The target is a lipoate-protein ligase from Sulfolobaceae: MICERIFRSRAGKTVILRVYIENEIKRVEVTGDFFGEEEEVVEAERDLANLKLPSSRLIGVDPQELLKEVEECLLIGSKRS

The starting design is a 93-residue minibinder: GLVVSLHPTRSEFLRFAEEVLREAESDEEARRLYEVLKGAAYENADTPEEREAVERVVKRVESLSPKEKLRLMFYRNPGLGIRQAAAIQEALQ

Folding the sequences together gives this model.
């Protein structure tokens, strides 16, 4: 299953999350018009895939905003299964 | 959740980036597309911190070949994928 979340960060950036779920989160992909080097984005995706608050710093989106949206995908996936 | 092409994922953006790099066979075309990406990045930079982030990438790549500049601009600011994809698609039309 793929859960897609598109939201506006508090800093006014558009963020797109895609959460790939089988029985558990397999992968998280993050993109948008926030700023961050690929290494920082990849680390954040890995943290989110493990339901951990990202430690890497992205400019224009808070780690808490990202984790909240990933958790929403789990609620949607739970309701569908 | 179905995948919608209007908003690329990072995987879709990077695949698009590799195709653009393959299609940009000349230094002239690579340089033109690099300038397009740079312009899009600056247009998205609303704060001094964001502008400084763009400037760091631009400075990092300034001595590289046009194709390498284009590649690193795609990969060093992956959070710009939405604007970069749109800007490149417009430039290719």
């Amino acid at each position: 299953m793929i859960c897609e979340r598109i939201f506006r960060s508090r800093a006014g950036k558009t963020v797109i999350l895609r959460v790939y779920i089988e029985n558990e989160i397999k992968r998280v992909e993050v993109t948008g018009d926030f700023f961050g080097e690929e290494e920082e984005v990849v680390e954040a995706e890995r943290d989110l895939a493990n339901l951990k608050l990202p430690s890497s710093r992205l400019i224009g989106v808070d780690p808490q905003e990202l984790l909240k949206e990933v958790e929403e995908c789990l609620l949607i996936g739970s309701k569908r299964s | 959740g179905l995948v919608v092409s209007l908003h690329p994922t990072r995987s879709e953006f990077l695949r698009f980036a590799e195709e653009v790099l393959r299609e940009a066979e000349s230094d002239e075309e690579a340089r033109r597309l690099y300038e397009v990406l740079k312009g899009a990045a600056y247009e998205n930079a609303d704060t001094p911190e964001e502008r400084e982030a763009v400037e760091r990438v631009v400075k990092r790549v300034e001595s590289l070949s046009p194709k390498e500049k284009l590649r690193l601009m795609f990969y060093r600011n992956p959070g710009l994928g939405i604007r970069q994809a749109a800007a490149i698609q417009e430039a290719l039309q």

The site spans target strands carrying K13, T14, I16, R18, E29 and T31, a loop from G32 to E37, a helix bearing E38, V41, V42 and E45, and a loop with R57 and I59. All structures and outcomes here are unverified predictions, computed rather than measured. Each mutant changes the binder and is compared with the reference, the best design so far.

Q: Is I82M predicted to leave binding better or worse than the reference?

A: Neither; predicted binding is about equal. In the binder's fifth helix, isoleucine rests against target T14. Methionine keeps that contact and also reaches target D33, with no evident benefit. I82 stays.

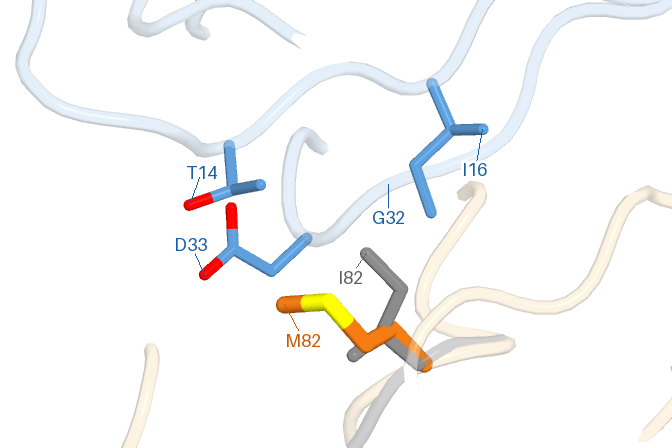
I82M beside target T14, I16, G32 and D33, with the old side chain gray, the new one orange and target residues blue. Only one of the repeated predictions is pictured each time, with dashes for its possible hydrogen bonds; the text goes by what most predictions agree on, which may be fewer bonds.

Q: Does H7W strengthen the binder's modelled hold on the target?

A: No, it stays roughly where it was. This loop histidine touches target I6 and I16 and makes a backbone hydrogen bond with target R18. Tryptophan covers target T14 and I16 instead, while binder N44 and E50 add contacts. Gains and losses may cancel, and H7 stays.

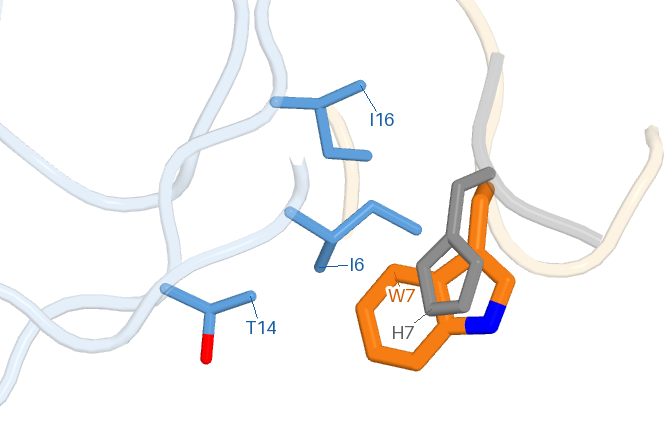
H7W beside target I6, T14 and I16.

Q: Is L2D expected to gain or lose affinity?

A: Likely neither. Near the binder's N-terminus, neither leucine nor aspartate touches the target consistently, so the added charge has no partner there. L2 stays.

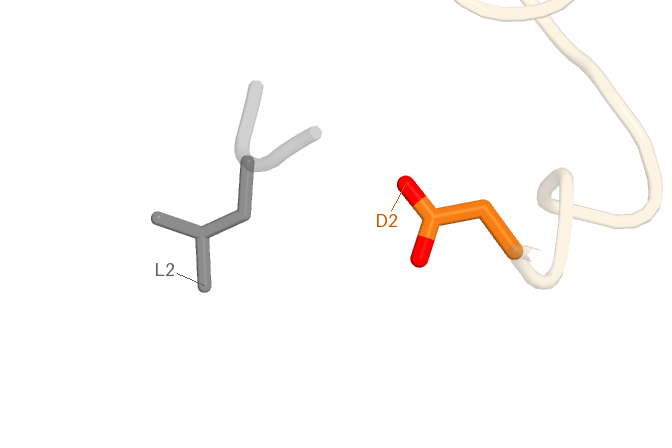
L2D, with the old binder laid onto the new pose and no target residue close enough to draw.

Q: Should we expect better or worse binding from R76K?

A: Better, by prediction. Arginine in the binder's fourth helix forms a salt bridge with target E37. The shorter lysine keeps a positive charge by this acidic stretch but only grazes target G36 to E39. Binder I82 gains a backbone hydrogen bond to target G32, so the benefit may be indirect. R76K joins the reference.

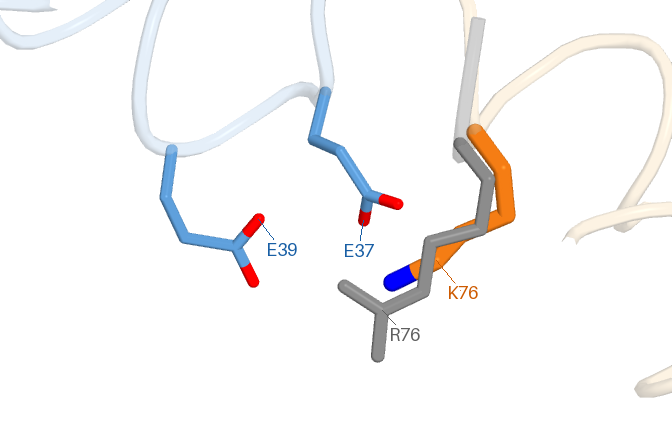
R76K beside target E37 and E39.

Q: Is P78V predicted to tighten binding?

A: Yes, by a large margin. This loop proline meets target T31, E38 and V41. Valine retains the T31 and E38 contacts and adds a backbone hydrogen bond to target G36, as does binder G79. Binder R10 also gains a backbone bond with target E29. Removing proline's ring frees an amide NH and probably lets the two loops pair more closely. P78V is carried forward.

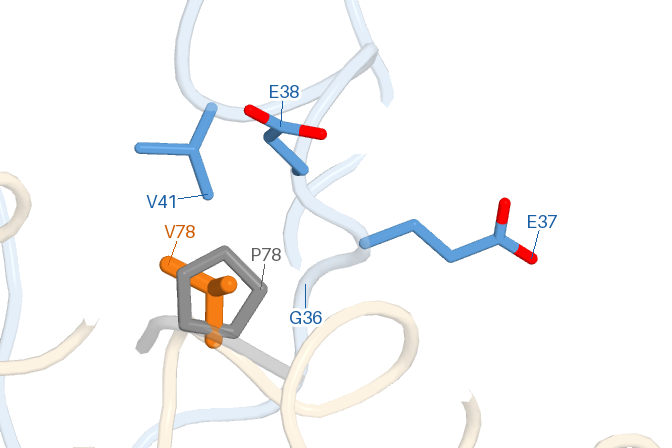
P78V beside target G36, E37, E38 and V41.

Q: Would H7F be expected to gain or lose affinity?

A: Neither; predicted affinity holds. Histidine touches target I6 and I16, phenylalanine only I16, while binder V78 and G81 pick up contacts. As with tryptophan, a more hydrophobic ring seems to offer no advantage. H7 stays.

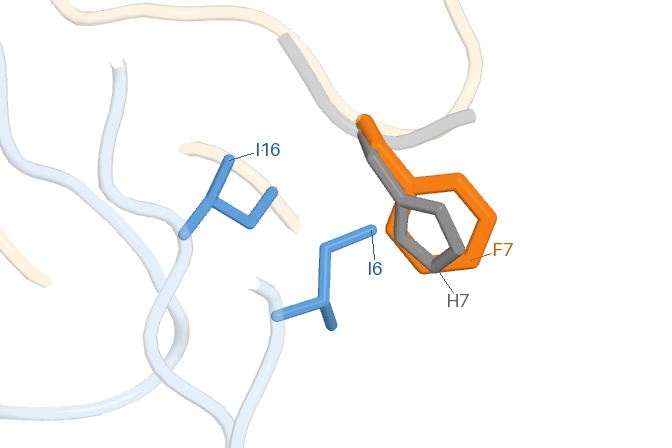
H7F beside target I6 and I16.

Q: Does E12K leave modelled binding better or worse?

A: Worse. Glutamate in the binder's first helix forms a salt bridge with target R18, whereas lysine sets two positive charges side by side. Binder R10 and S11 also lose backbone hydrogen bonds with target E29, suggesting that repulsion unsettles the segment. E12 stays.

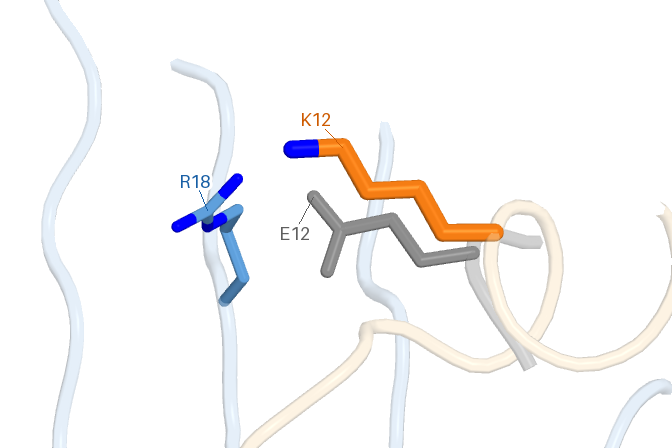
E12K beside target R18.

Q: Does P8R strengthen the predicted interaction?

A: No, it weakens it. This loop proline only brushes target I16 and T31. Arginine lies against I16 and forms a salt bridge with target E4, but binder H7 loses target I6 and I16, and binder I82 loses target T14. The new charge pair apparently fails to repay that disruption. P8 stays.

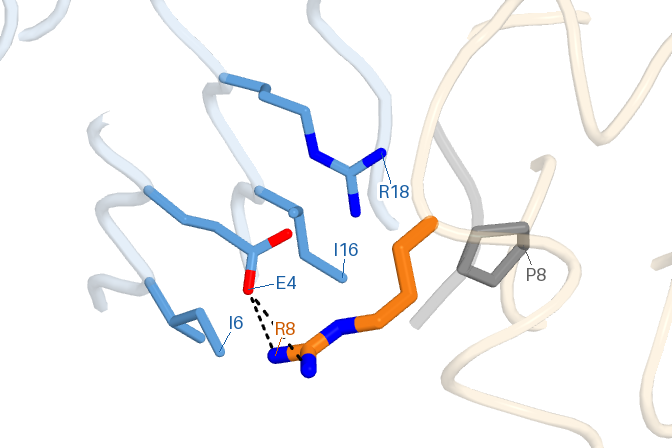
P8R beside target E4, I6, I16 and R18.

Q: Is D46L predicted to gain or lose affinity?

A: Its predicted affinity drops sharply. Aspartate, in the loop after the binder's second helix, pairs with target K13. Leucine cannot form that salt bridge, a plausible cause, but the mutant has no reliable modelled placement, so its contacts cannot be read. D46 stays.

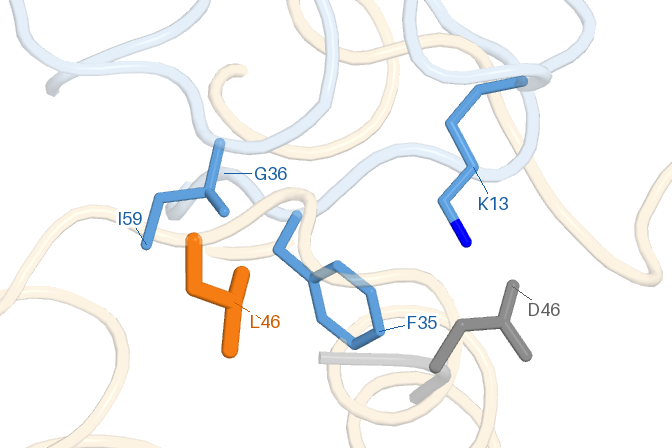
D46L laid onto the earlier design's pose, beside target K13, F35, G36 and I59.

Q: Is binding predicted to be better or worse with L80N?

A: Better. This loop leucine lies across target D33, F34 and F35. Asparagine keeps the D33 contact and the backbone hydrogen bond to F34, while binder N44 regains a contact with F35 that was lost with P78V. A smaller, polar side chain may let its neighbors settle. L80N enters the reference.

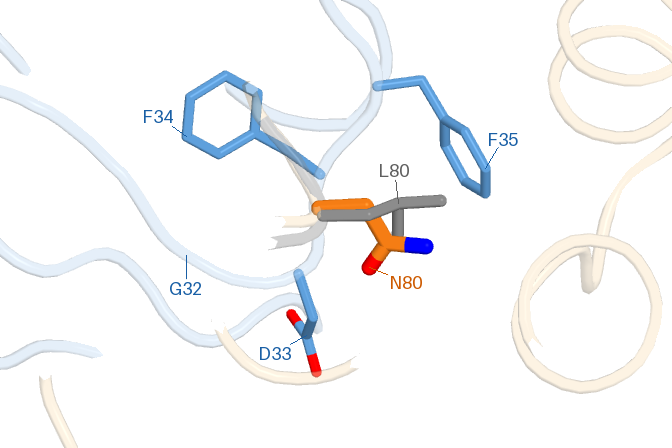
L80N beside target G32, D33, F34 and F35.

Q: Does N80W improve the modelled grip?

A: No, predicted binding gets much weaker. Tryptophan preserves the backbone bond to target F34 but loses asparagine's contact with target D33. Binder R10 loses its bond with target E29, and binder I82 leaves target T14. Together with leucine, this suggests that bulk fits poorly here. N80 stays.

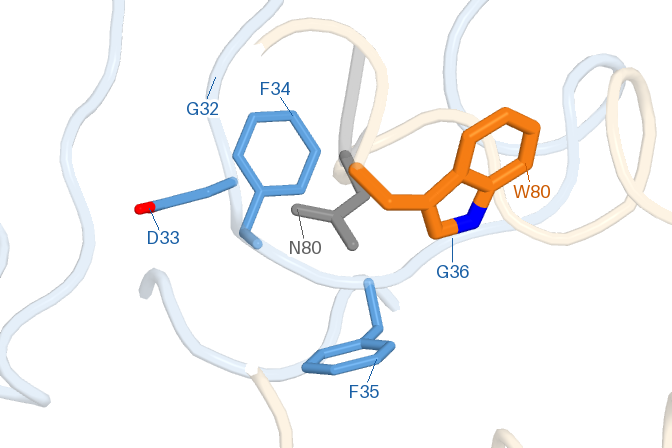
N80W beside target G32, D33, F34, F35 and G36.

Q: Is L14N expected to gain or lose affinity?

A: It is expected to lose it. Leucine in the binder's first helix leans on target E38, and asparagine hydrogen-bonds to it instead. That bond must compete with water and may be worth less than leucine's nonpolar packing. L14 stays.

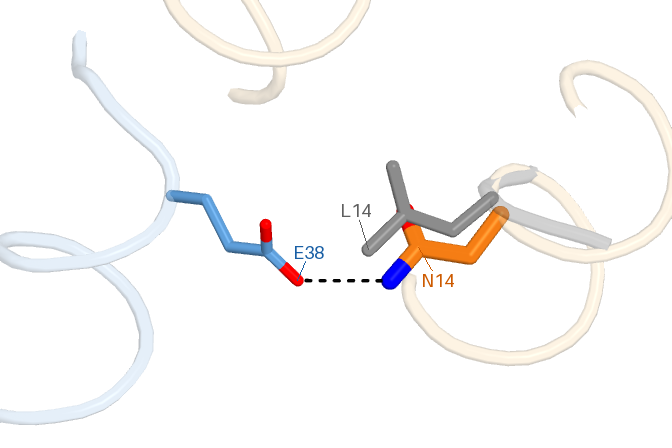
L14N beside target E38.

Q: Does I82N leave predicted binding better or worse?

A: Neither; it looks about equal. Isoleucine now touches target T14, I16 and G32. Asparagine gives up T14, keeps the backbone bond to G32 and hydrogen-bonds to target D33, while its binder neighbors gain hydrogen bonds too. As with methionine, the position seems tolerant. I82 stays.

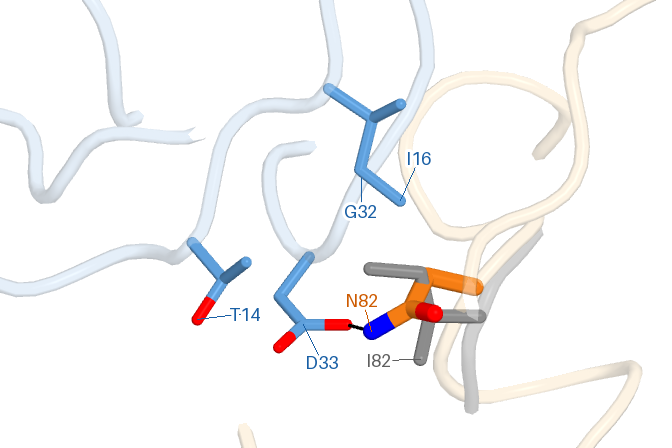
I82N beside target T14, I16, G32 and D33.

Q: Is R10M expected to strengthen binding?

A: No, it is expected to weaken it. Arginine in the binder's first helix runs along target V41 and V42 to a salt bridge with target E45. Methionine keeps the valine contacts but loses the bridge, and binder positions 9 to 11 lose hydrogen bonds with target E29. The charged tip probably anchors this segment. R10 stays.

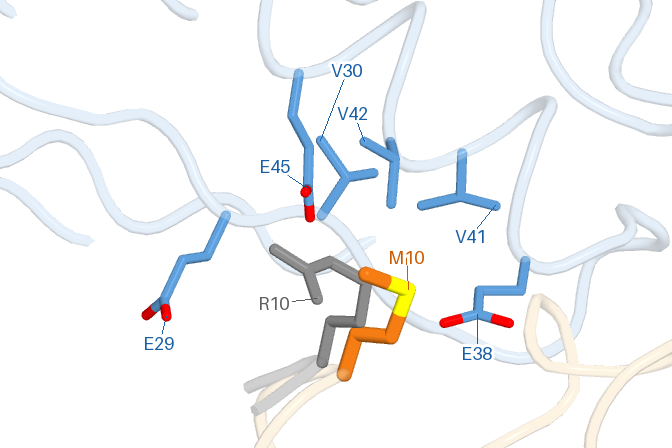
R10M beside target E29, V30, E38, V41, V42 and E45.

Q: Would G79T be predicted to gain or lose affinity?

A: It is predicted to lose a great deal. This loop glycine makes backbone hydrogen bonds with target G32, D33, F34 and G36. Threonine adds side-chain contacts with target F34, F35, G36 and V41, but loses the backbone pairing with G32 and G36. Binder R10 and S11 also lose bonds with target E29. A branched side chain probably prevents the close approach that glycine allows. G79 stays.

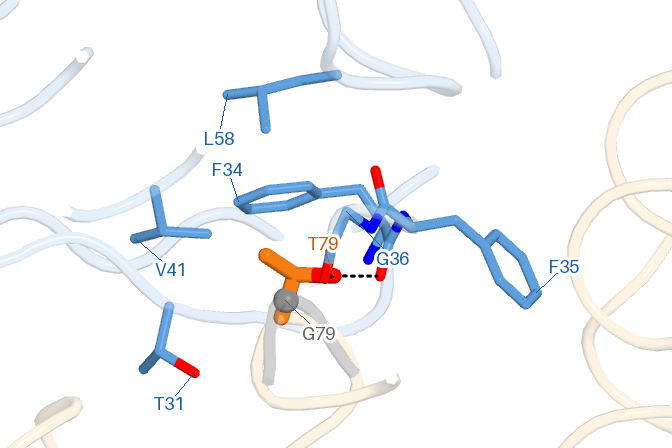
G79T beside target T31, F34, F35, G36, V41 and L58.

Q: Is modelled binding better or worse with G81A?

A: Better. At the start of the binder's fifth helix, alanine keeps glycine's backbone bond to target G32 and adds a methyl against target T31. Binder V78 also reaches target E37. The methyl may fill a small gap while steadying the helix. G81A is carried forward.

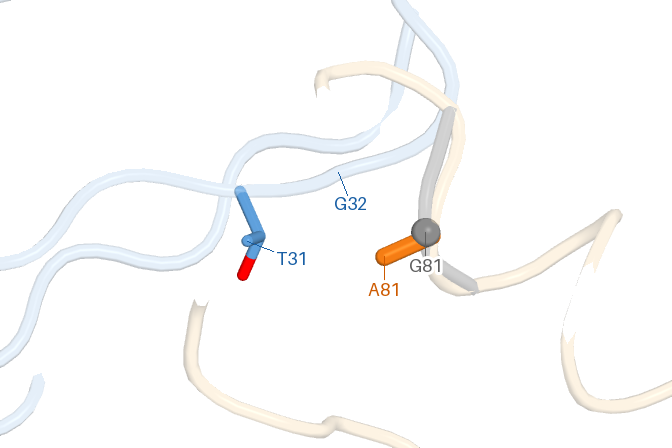
G81A beside target T31 and G32.

Q: Does A81K strengthen the predicted hold?

A: No, it becomes far weaker. Lysine forms a salt bridge with target E38 but gives up alanine's contacts with target T31 and G32. Binder L14 loses E38, and binder R10 and S11 lose bonds with target E29. The space seems to suit a methyl but not a long, charged chain. A81 stays.

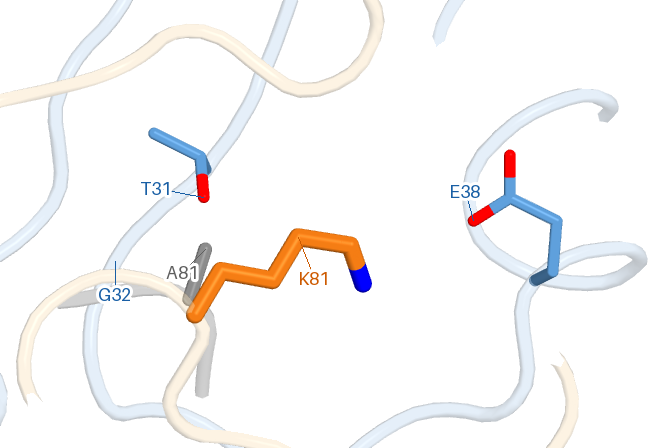
A81K beside target T31, G32 and E38.

The best design overall, predicted to bind far better than the start, is R76K+P78V+L80N+G81A: GLVVSLHPTRSEFLRFAEEVLREAESDEEARRLYEVLKGAAYENADTPEEREAVERVVKRVESLSPKEKLRLMFYKNVGNAIRQAAAIQEALQ

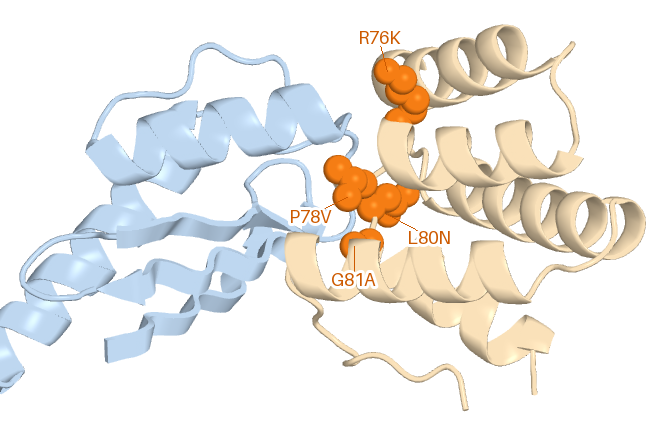
The final complex, with the target pale blue, the binder pale orange and side chains that differ from the start as orange spheres.

The predictions favor a binder whose residues 78 to 82 pair backbone to backbone with target G32 to G36. That means valine over proline at 78, glycine at 79, compact asparagine at 80 and alanine at 81. Lysine is preferred to arginine at 76, and in the final model it forms a salt bridge with target E37.

Around this core, the predictions favor complementary charges: binder R10 with target E45, binder E12 with target R18, and binder D46 with target K13. Binder L14 is best left nonpolar against target E38. Binder positions 2, 7 and 82 tolerate the replacements tried.

The models argue against removing those charges, placing bulky side chains at binder positions 79 to 81, or gaining a salt bridge at the expense of existing packing. Several mutants predicted to bind worse also lose hydrogen bonds between the binder's first helix and target E29, so those appear worth protecting.